The target, a carrier domain-containing protein from Kangiella (possibly one domain of it): MTFLYKLIVLCQEYEIIPKDNIEQQLDADLLEAGIIDSMGVVLFQELLSEKFDIDVPTEKFIIELRTLRAISDYVQLQLTEEELELACA

The starting nanobody (VHH): QVQLVESGGGLVQAGGSLRLSCAASRRLDGIKAVAWFRQAPGKEREFVAKITRRTGTTTYGDSVKGRFTISRDNAEYLVYLQMDSLKPEDTAVYYCAAQELLSFGDEPEDFDYWGQGTQVTVSS

Here is the predicted structure of the unmutated complex.
Amino acid sequence: MTFLYKLIVLCQEYEIIPKDNIEQQLDADLLEAGIIDSMGVVLFQELLSEKFDIDVPTEKFIIELRTLRAISDYVQLQLTEEELELACA
Amino acid sequence: QVQLVESGGGLVQAGGSLRLSCAASRRLDGIKAVAWFRQAPGKEREFVAKITRRTGTTTYGDSVKGRFTISRDNAEYLVYLQMDSLKPEDTAVYYCAAQELLSFGDEPEDFDYWGQGTQVTVSS
Repeated sequence: MTFLYKLIVLCQEYEIIPKDNIEQQLDADLLEAGIIDSMGVVLFQELLSEKFDIDVPTEKFIIELRTLRAISDYVQLQLTEEELELACA
Repeated sequence: QVQLVESGGGLVQAGGSLRLSCAASRRLDGIKAVAWFRQAPGKEREFVAKITRRTGTTTYGDSVKGRFTISRDNAEYLVYLQMDSLKPEDTAVYYCAAQELLSFGDEPEDFDYWGQGTQVTVSS
């Protein structure tokens, strides 16, 4: 399982994104497309803090981390190879 | 596997201080958080304090807040519990525990690795 798809499953469990049609929206702008709103950003921050001990400020979601793929890439840069293996197992 | 070893327990008078240490057998890359729990005779294990590896976020049980401080050193192998203003009610076996990525919560079942414990006895 790729980390991106693990992140998608976690986001669905946290009710951040819908459980269907998301594979066609991995590069969609989450805020502009209305896939998430301000509550969705808060829930995403909560997911990353609780599951990965990663704090992402709201500004970063607004300016830089606008797609599921971008968020996945950013989180992966924060993890070691051992942590990625654990997360994707 | 992560192996945890507690040290620093002992006998201390009420109002005194004690510092516990938890040493890990290897680097904590896959460990999200390390916590201290305690168990007095005839009681269930009680959450004492937790510190997360990456952000250093700390959480304390209500009975120890303001008196105990959890910290870690630069090597990420050691976690400390500084216990100040000790009371006889703090007498317990103190356990170090580690929590993997994706686990969440402050209950004993939320932690994946446990030390054998160190006795702390606070006399009146």

The site joined two stretches of the target: a helix end and the adjoining loop, from E50 to D55, and a largely helical segment from Q78 to A87. Residues are numbered sequentially along each chain, not by an antibody scheme. All structures and outcomes here were computed, and none was tested in the laboratory.

In the starting design, CDR2 gathered around target D53, hydrogen bonding to it through T52, T55 and the backbone of residues 53 to 55. Binder R53 and R54 formed salt bridges with target E83, and R54 also bonded to the target backbone at F52, D53 and Q78. In CDR1, R26 and D29 lay by target E82, while K32 bonded to the backbone of target E50. In CDR3, L101 rested against target F52 and E83, L102 against target K51, F52 and A87, and F104 against target E50. Each mutant was made from, and compared with, the best design up to that point, called the parent sequence.

R26→K, in CDR1, left predicted affinity about the same. The arginine had formed a salt bridge with target E82, whereas the lysine found no lasting partner, and binder L102 also lost its packing against target K51. The salt bridge apparently contributed little, and the parent sequence stayed as it was.

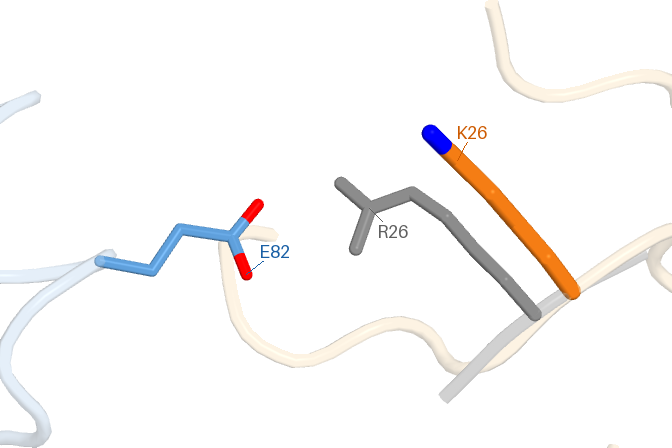
R26→K beside target E82, with the old side chain in gray, the new one in orange and the target in blue. The close-ups each come from a single predicted structure, whose polar contacts are dashed; the text counts only contacts that most of the models share.

The CDR3 double mutant L101→F and F104→W was a poorer predicted binder. Both replacements enlarged side chains that already touched the target, at F52 and E83 for the first and at E50 for the second. The mutant could not be placed reliably, so crowding was only a possible cause, and this result alone implicated neither replacement in particular.

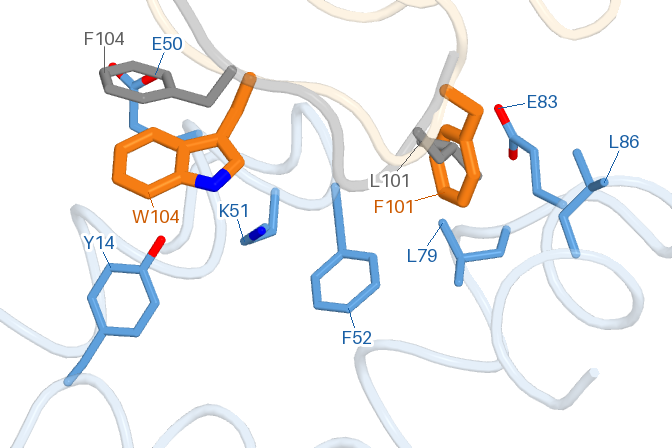
L101→F and F104→W, with target residues including E50, F52 and E83.

Together, R53→E and T55→Y in CDR2 were predicted to impair binding severely. Both original residues had hydrogen bonded to target D53, and the arginine had paired with target E83. No dependable arrangement emerged for the mutant. A new negative charge near these acidic residues could have been unfavorable, as could a bulky ring in place of threonine, but the effects were not separated.

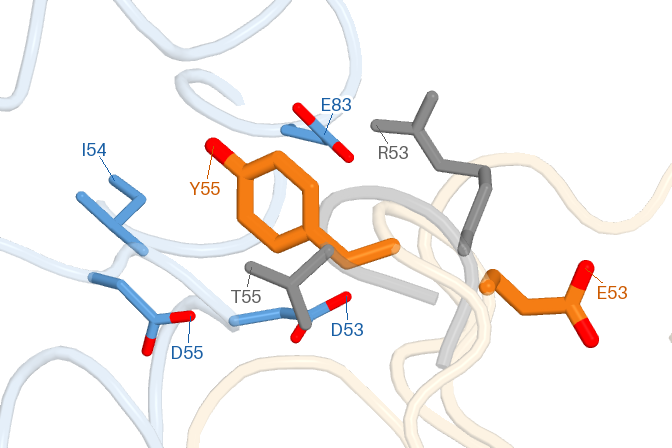
R53→E and T55→Y, with target D53, I54, D55 and E83.

With F104→Y, the modelled interface was essentially unchanged in quality. Tyrosine lay against target E50 as phenylalanine had, and its hydroxyl added no evident interaction. The replacement was not kept.

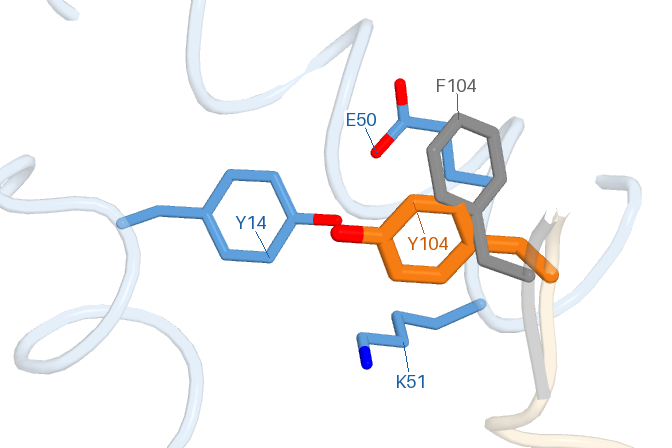
F104→Y, with target Y14, E50 and K51.

Predicted affinity fell sharply with L102→F. Leucine had fitted against target K51, F52 and A87 while its backbone hydrogen bonded to K51, and the mutant had no well-defined position on the target. Since phenylalanine is also hydrophobic, the result suggested that size and shape mattered here.

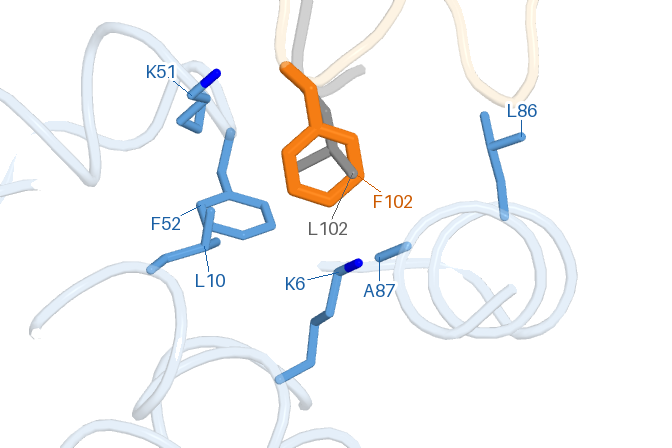
L102→F among target K6, L10, K51, F52, L86 and A87.

A mutant carrying only L101→F was predicted to bind more weakly. Where leucine had sat against target F52 and E83, the ring could not be located with confidence. This replacement was therefore harmful without any help from tryptophan at binder position 104, whose own effect remained unknown.

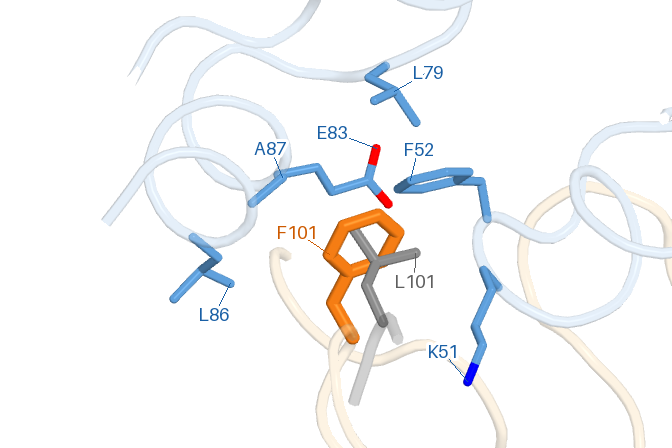
L101→F, with target residues including F52, L79, E83 and L86.

S103→T, in CDR3, made no appreciable difference to predicted binding. Serine and threonine both only grazed target E50. The salt bridge from binder R26 to target E82 and the packing of binder L102 against target K51 disappeared, again at no apparent cost. The parent sequence retained serine.

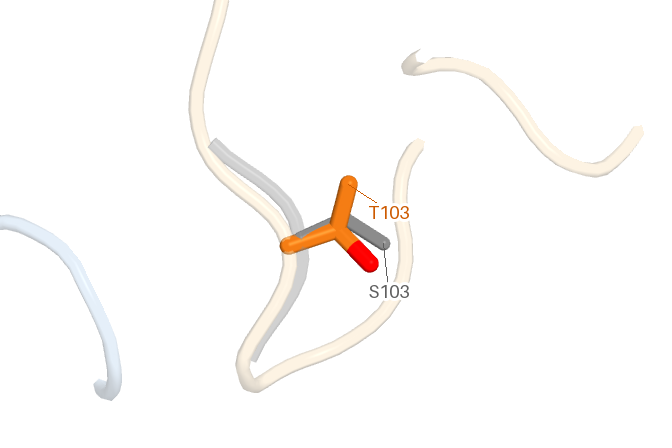
S103→T, with no target residue near enough to be drawn.

R53→Y gave a comparable predicted binder and was not adopted. Tyrosine merely brushed target D53, giving up both the backbone hydrogen bond to it and the salt bridge with target E83. The pairing of binder R26 with target E82 was lost too. Arginine thus seemed dispensable at binder position 53, which pointed to the glutamate, T55→Y or their combination as the problem in the earlier CDR2 mutant.

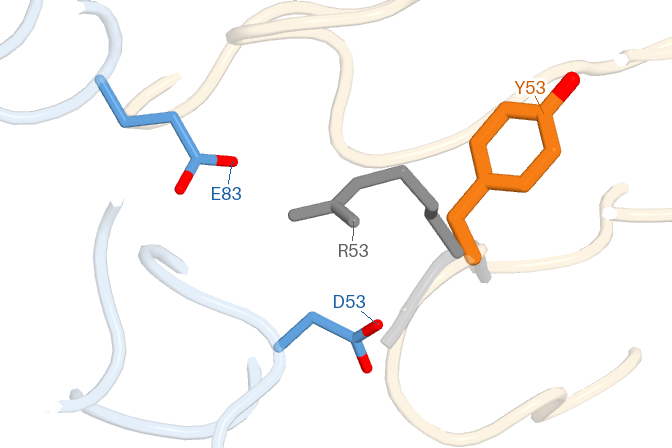
R53→Y, with target D53 and E83.

G30→Y in CDR1, combined with R53→K in CDR2, was predicted to improve binding, and this mutant became the parent sequence. Tyrosine, like glycine before it, made only marginal contact with target E82, E83 and L86. Lysine kept the backbone hydrogen bond to target D53 but not the salt bridge with E83. Elsewhere, binder L101 gained packing against target L79, and binder L102 lost it against target K51. These shifts did not clearly explain the gain or assign it to either replacement.

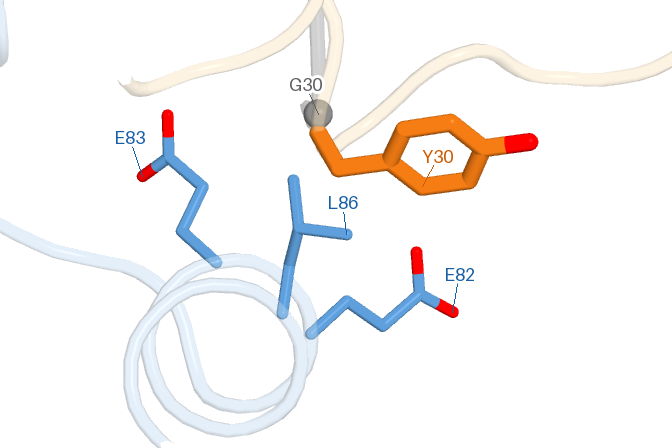
G30→Y, with target E82, E83 and L86.

The modelled interface deteriorated greatly with D29→L in CDR1. Aspartate had sat close to the like charge of target E82, so a neutral residue might have seemed a relief. Leucine still touched E82, but packing was lost between binder R54 and target I54, binder E100 and target L86, and binder L101 and target L79. Losses across both other CDRs suggested that aspartate helped set the shape of its loop or the seating of the whole nanobody.

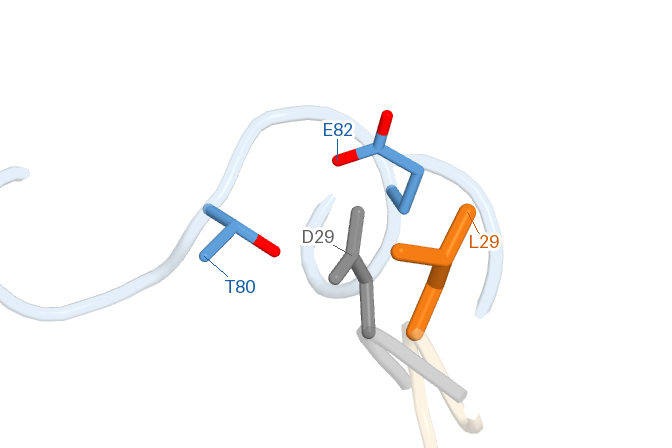
D29→L, with target T80 and E82.

K32→M, also in CDR1, produced a poorer predicted binder. Methionine lay along target E50, K51, F52 and D53, but it could not supply lysine's hydrogen bond to the E50 backbone, and binder L101 slipped away from target L79. Broader packing apparently did not make up for an amino group at the end of a helix, where exposed carbonyls generally welcome a positive hydrogen bond donor.

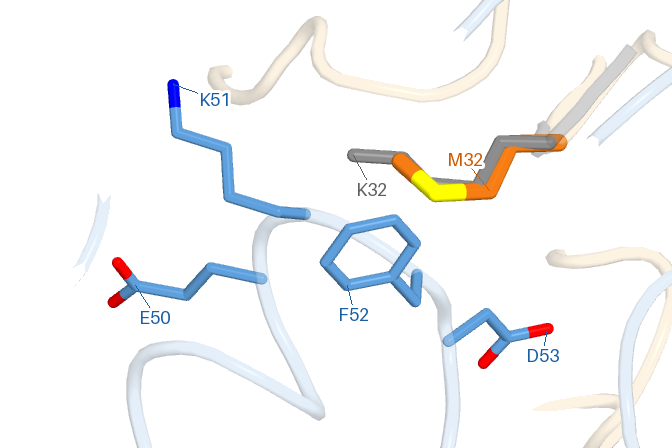
K32→M, with target E50, K51, F52 and D53.

The mutant combining R54→Q in CDR2 with F104→L in CDR3 was predicted to bind far more weakly. Arginine had tied the two stretches of the site together, bonding to the backbone of target F52, lying against D53 and I54, and pairing with E83. Shorter, neutral glutamine probably could not do the same. However, the mutant yielded no trustworthy complex, and the change beside target E50 at binder position 104 could also have contributed.

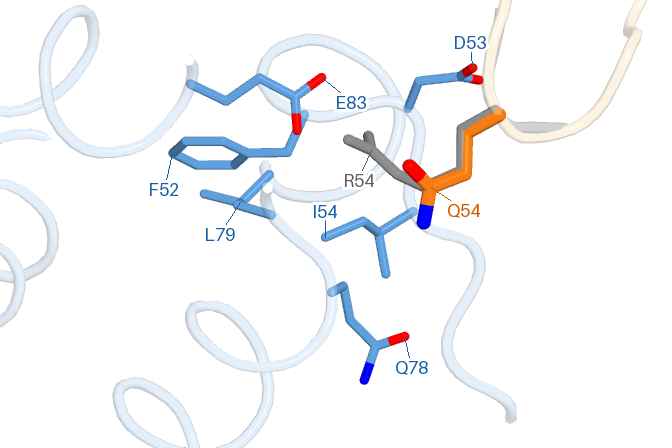
R54→Q, with target F52, D53, I54, Q78, L79 and E83.

When L101→F was made in the parent sequence that now carried Y30 and K53, predicted affinity fell steeply. This time the ring could be placed, keeping leucine's contacts with target F52, L79 and E83 and adding L86, while binder F104 reached target K51. Against that, binder L102 lost its backbone-to-backbone hydrogen bond with target K51, and binder R54 and E100 lost their packing against target I54 and L86, respectively. The larger side chain seemed to make room by displacing its neighbors.

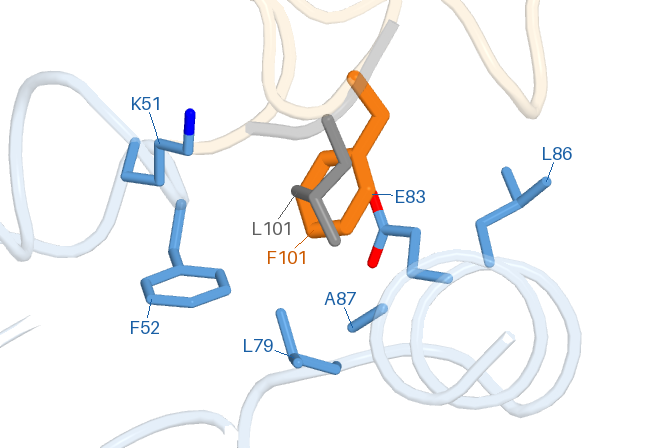
L101→F, with target K51, F52, L79, E83, L86 and A87.

F104→V gave a better predicted binder and was carried forward. Valine kept the contact with target E50 and also met target K51. Binder L102 regained its own packing against K51, although binder L101 parted from target L79. A compact, branched side chain may have let this part of CDR3 settle against the helix more closely than phenylalanine or tyrosine had.

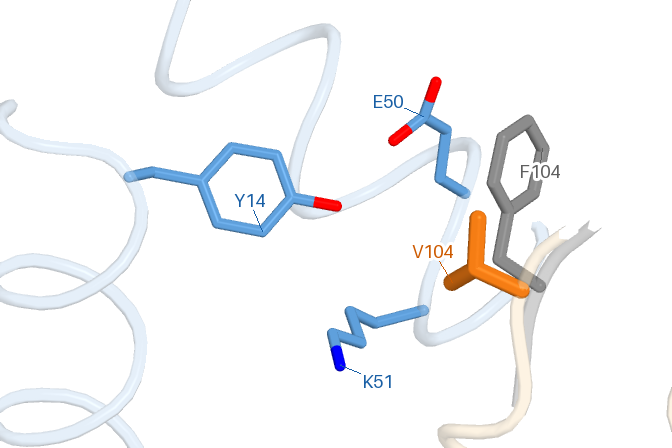
F104→V, with target Y14, E50 and K51.

L102→R was predicted to impair binding heavily. Leucine's fit against target K51, F52 and A87 gave way to a complex too uncertain to interpret. A long, positive side chain was plausibly ill suited to a nonpolar patch bordered by target K6 and K51.

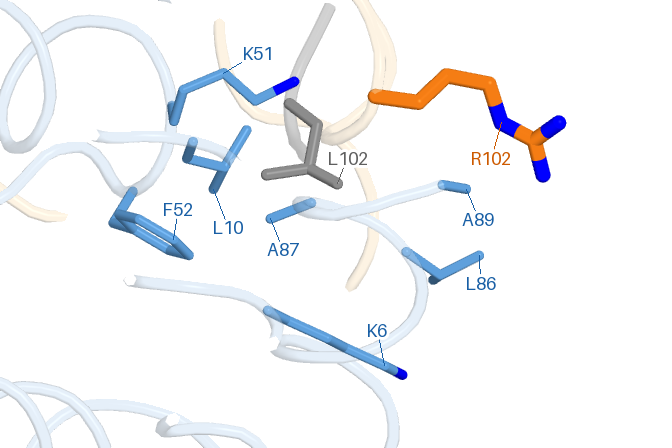
L102→R, with target residues including K6, L10, K51, F52 and A87.

With Y30→N, the nanobody was predicted to bind more weakly. Both residues only skimmed target E82 and E83, with asparagine also grazing L86, so the contacts offered little explanation. The comparison did favor tyrosine at this position, in keeping with a share in the earlier gain, though it did not test tyrosine against glycine.

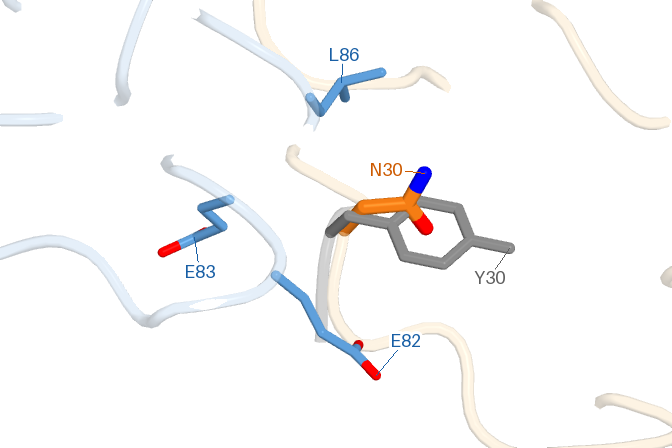
Y30→N, with target E82, E83 and L86.

L102→E made a much poorer predicted binder. Glutamate preserved the backbone hydrogen bonding to target K51 and formed a salt bridge with target K6. It nevertheless surrendered leucine's packing against target K51, F52 and A87, and binder R54 came away from target I54. The new charge pair appeared to be worth much less than the hydrophobic fit it replaced.

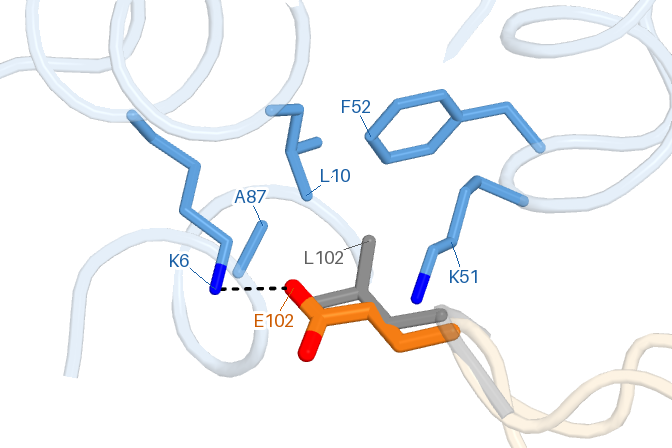
L102→E, with target K6, L10, K51, F52 and A87.

Predicted affinity rose with S103→K, which joined the parent sequence. Lysine, like serine, scarcely reached target E50, and the contact gained lay in another loop, a backbone hydrogen bond between binder D29 and target E82. Added positive charge may have complemented this acidic site from a distance, which would fit the lack of effect from neutral threonine, but no direct contact of the lysine explained the result.

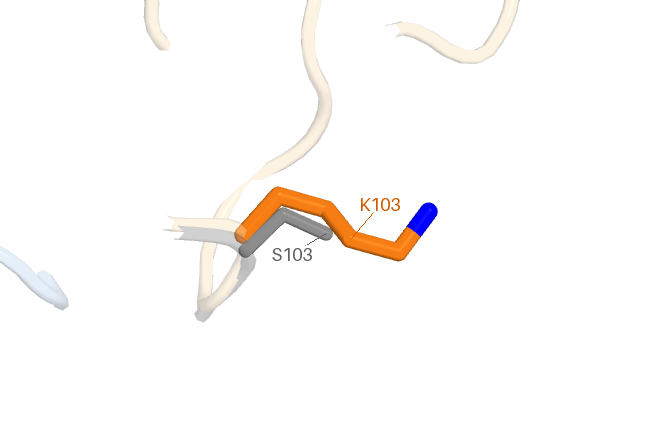
S103→K, with no target residue near enough to be drawn.

D29→L, repeated with V104 and K103 in place, was predicted to weaken binding greatly. Leucine stayed against target E82 but lost the backbone hydrogen bond to it and the contact with target T80. In CDR2, K53 lost its backbone hydrogen bond to target D53, and R54 its bond to the backbone of target F52. As before, the disturbance spread beyond CDR1, supporting a structural role for the aspartate.

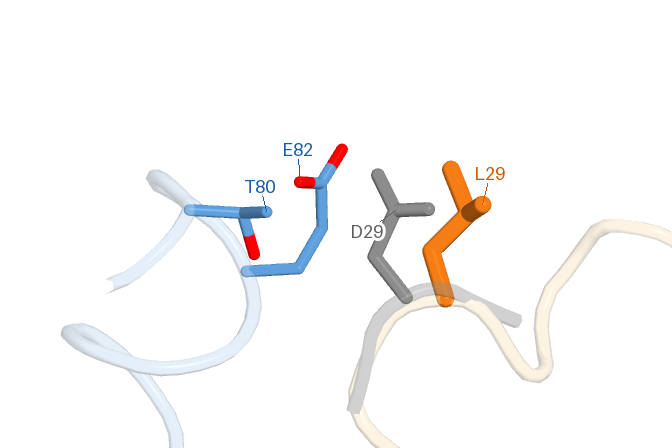
D29→L, with target T80 and E82.

The best design overall carried G30→Y, R53→K, S103→K and F104→V. It was a far better predicted binder than the starting nanobody, and its interface was modelled with confidence.

Its sequence: QVQLVESGGGLVQAGGSLRLSCAASRRLDYIKAVAWFRQAPGKEREFVAKITKRTGTTTYGDSVKGRFTISRDNAEYLVYLQMDSLKPEDTAVYYCAAQELLKVGDEPEDFDYWGQGTQVTVSS

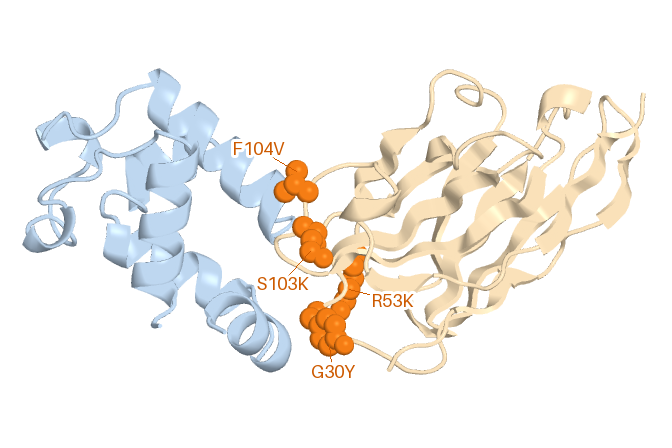
The whole final complex, with the target in pale blue, the binder in pale orange and the side chains that differ from the start as orange spheres.

The predictions favored a binder that surrounded target D53 with hydrogen bond donors and linked it to the acidic helix nearby. Binder T52, T55 and the CDR2 backbone provided the donors, while the long, positive R54 reached both the target backbone and E83. The case for these residues rested mainly on their contacts, since none was replaced alone. Binder position 53 was more permissive, accommodating arginine, tyrosine or lysine.

In CDR3, the predictions favored leucine at both 101 and 102, against target F52, with the backbone of 102 bonded to target K51. Compact valine was preferred at 104 and lysine at the peripheral position 103, while binder E100 lay against target L86. In CDR1, they favored lysine at 32 to meet the backbone of target E50, aspartate at 29 despite the neighboring like charge, and tyrosine at 30, which in the final model rested against target E83 and L86.

The binder replacements to avoid, by these predictions, were phenylalanine at 101 or 102, either charge at 102, leucine at 29, asparagine at 30 and methionine at 32, along with the pairs R53→E with T55→Y and R54→Q with F104→L. Extra packing or a new salt bridge did not raise predicted affinity when it came at the expense of hydrogen bonds to the target backbone or the fit of the leucines.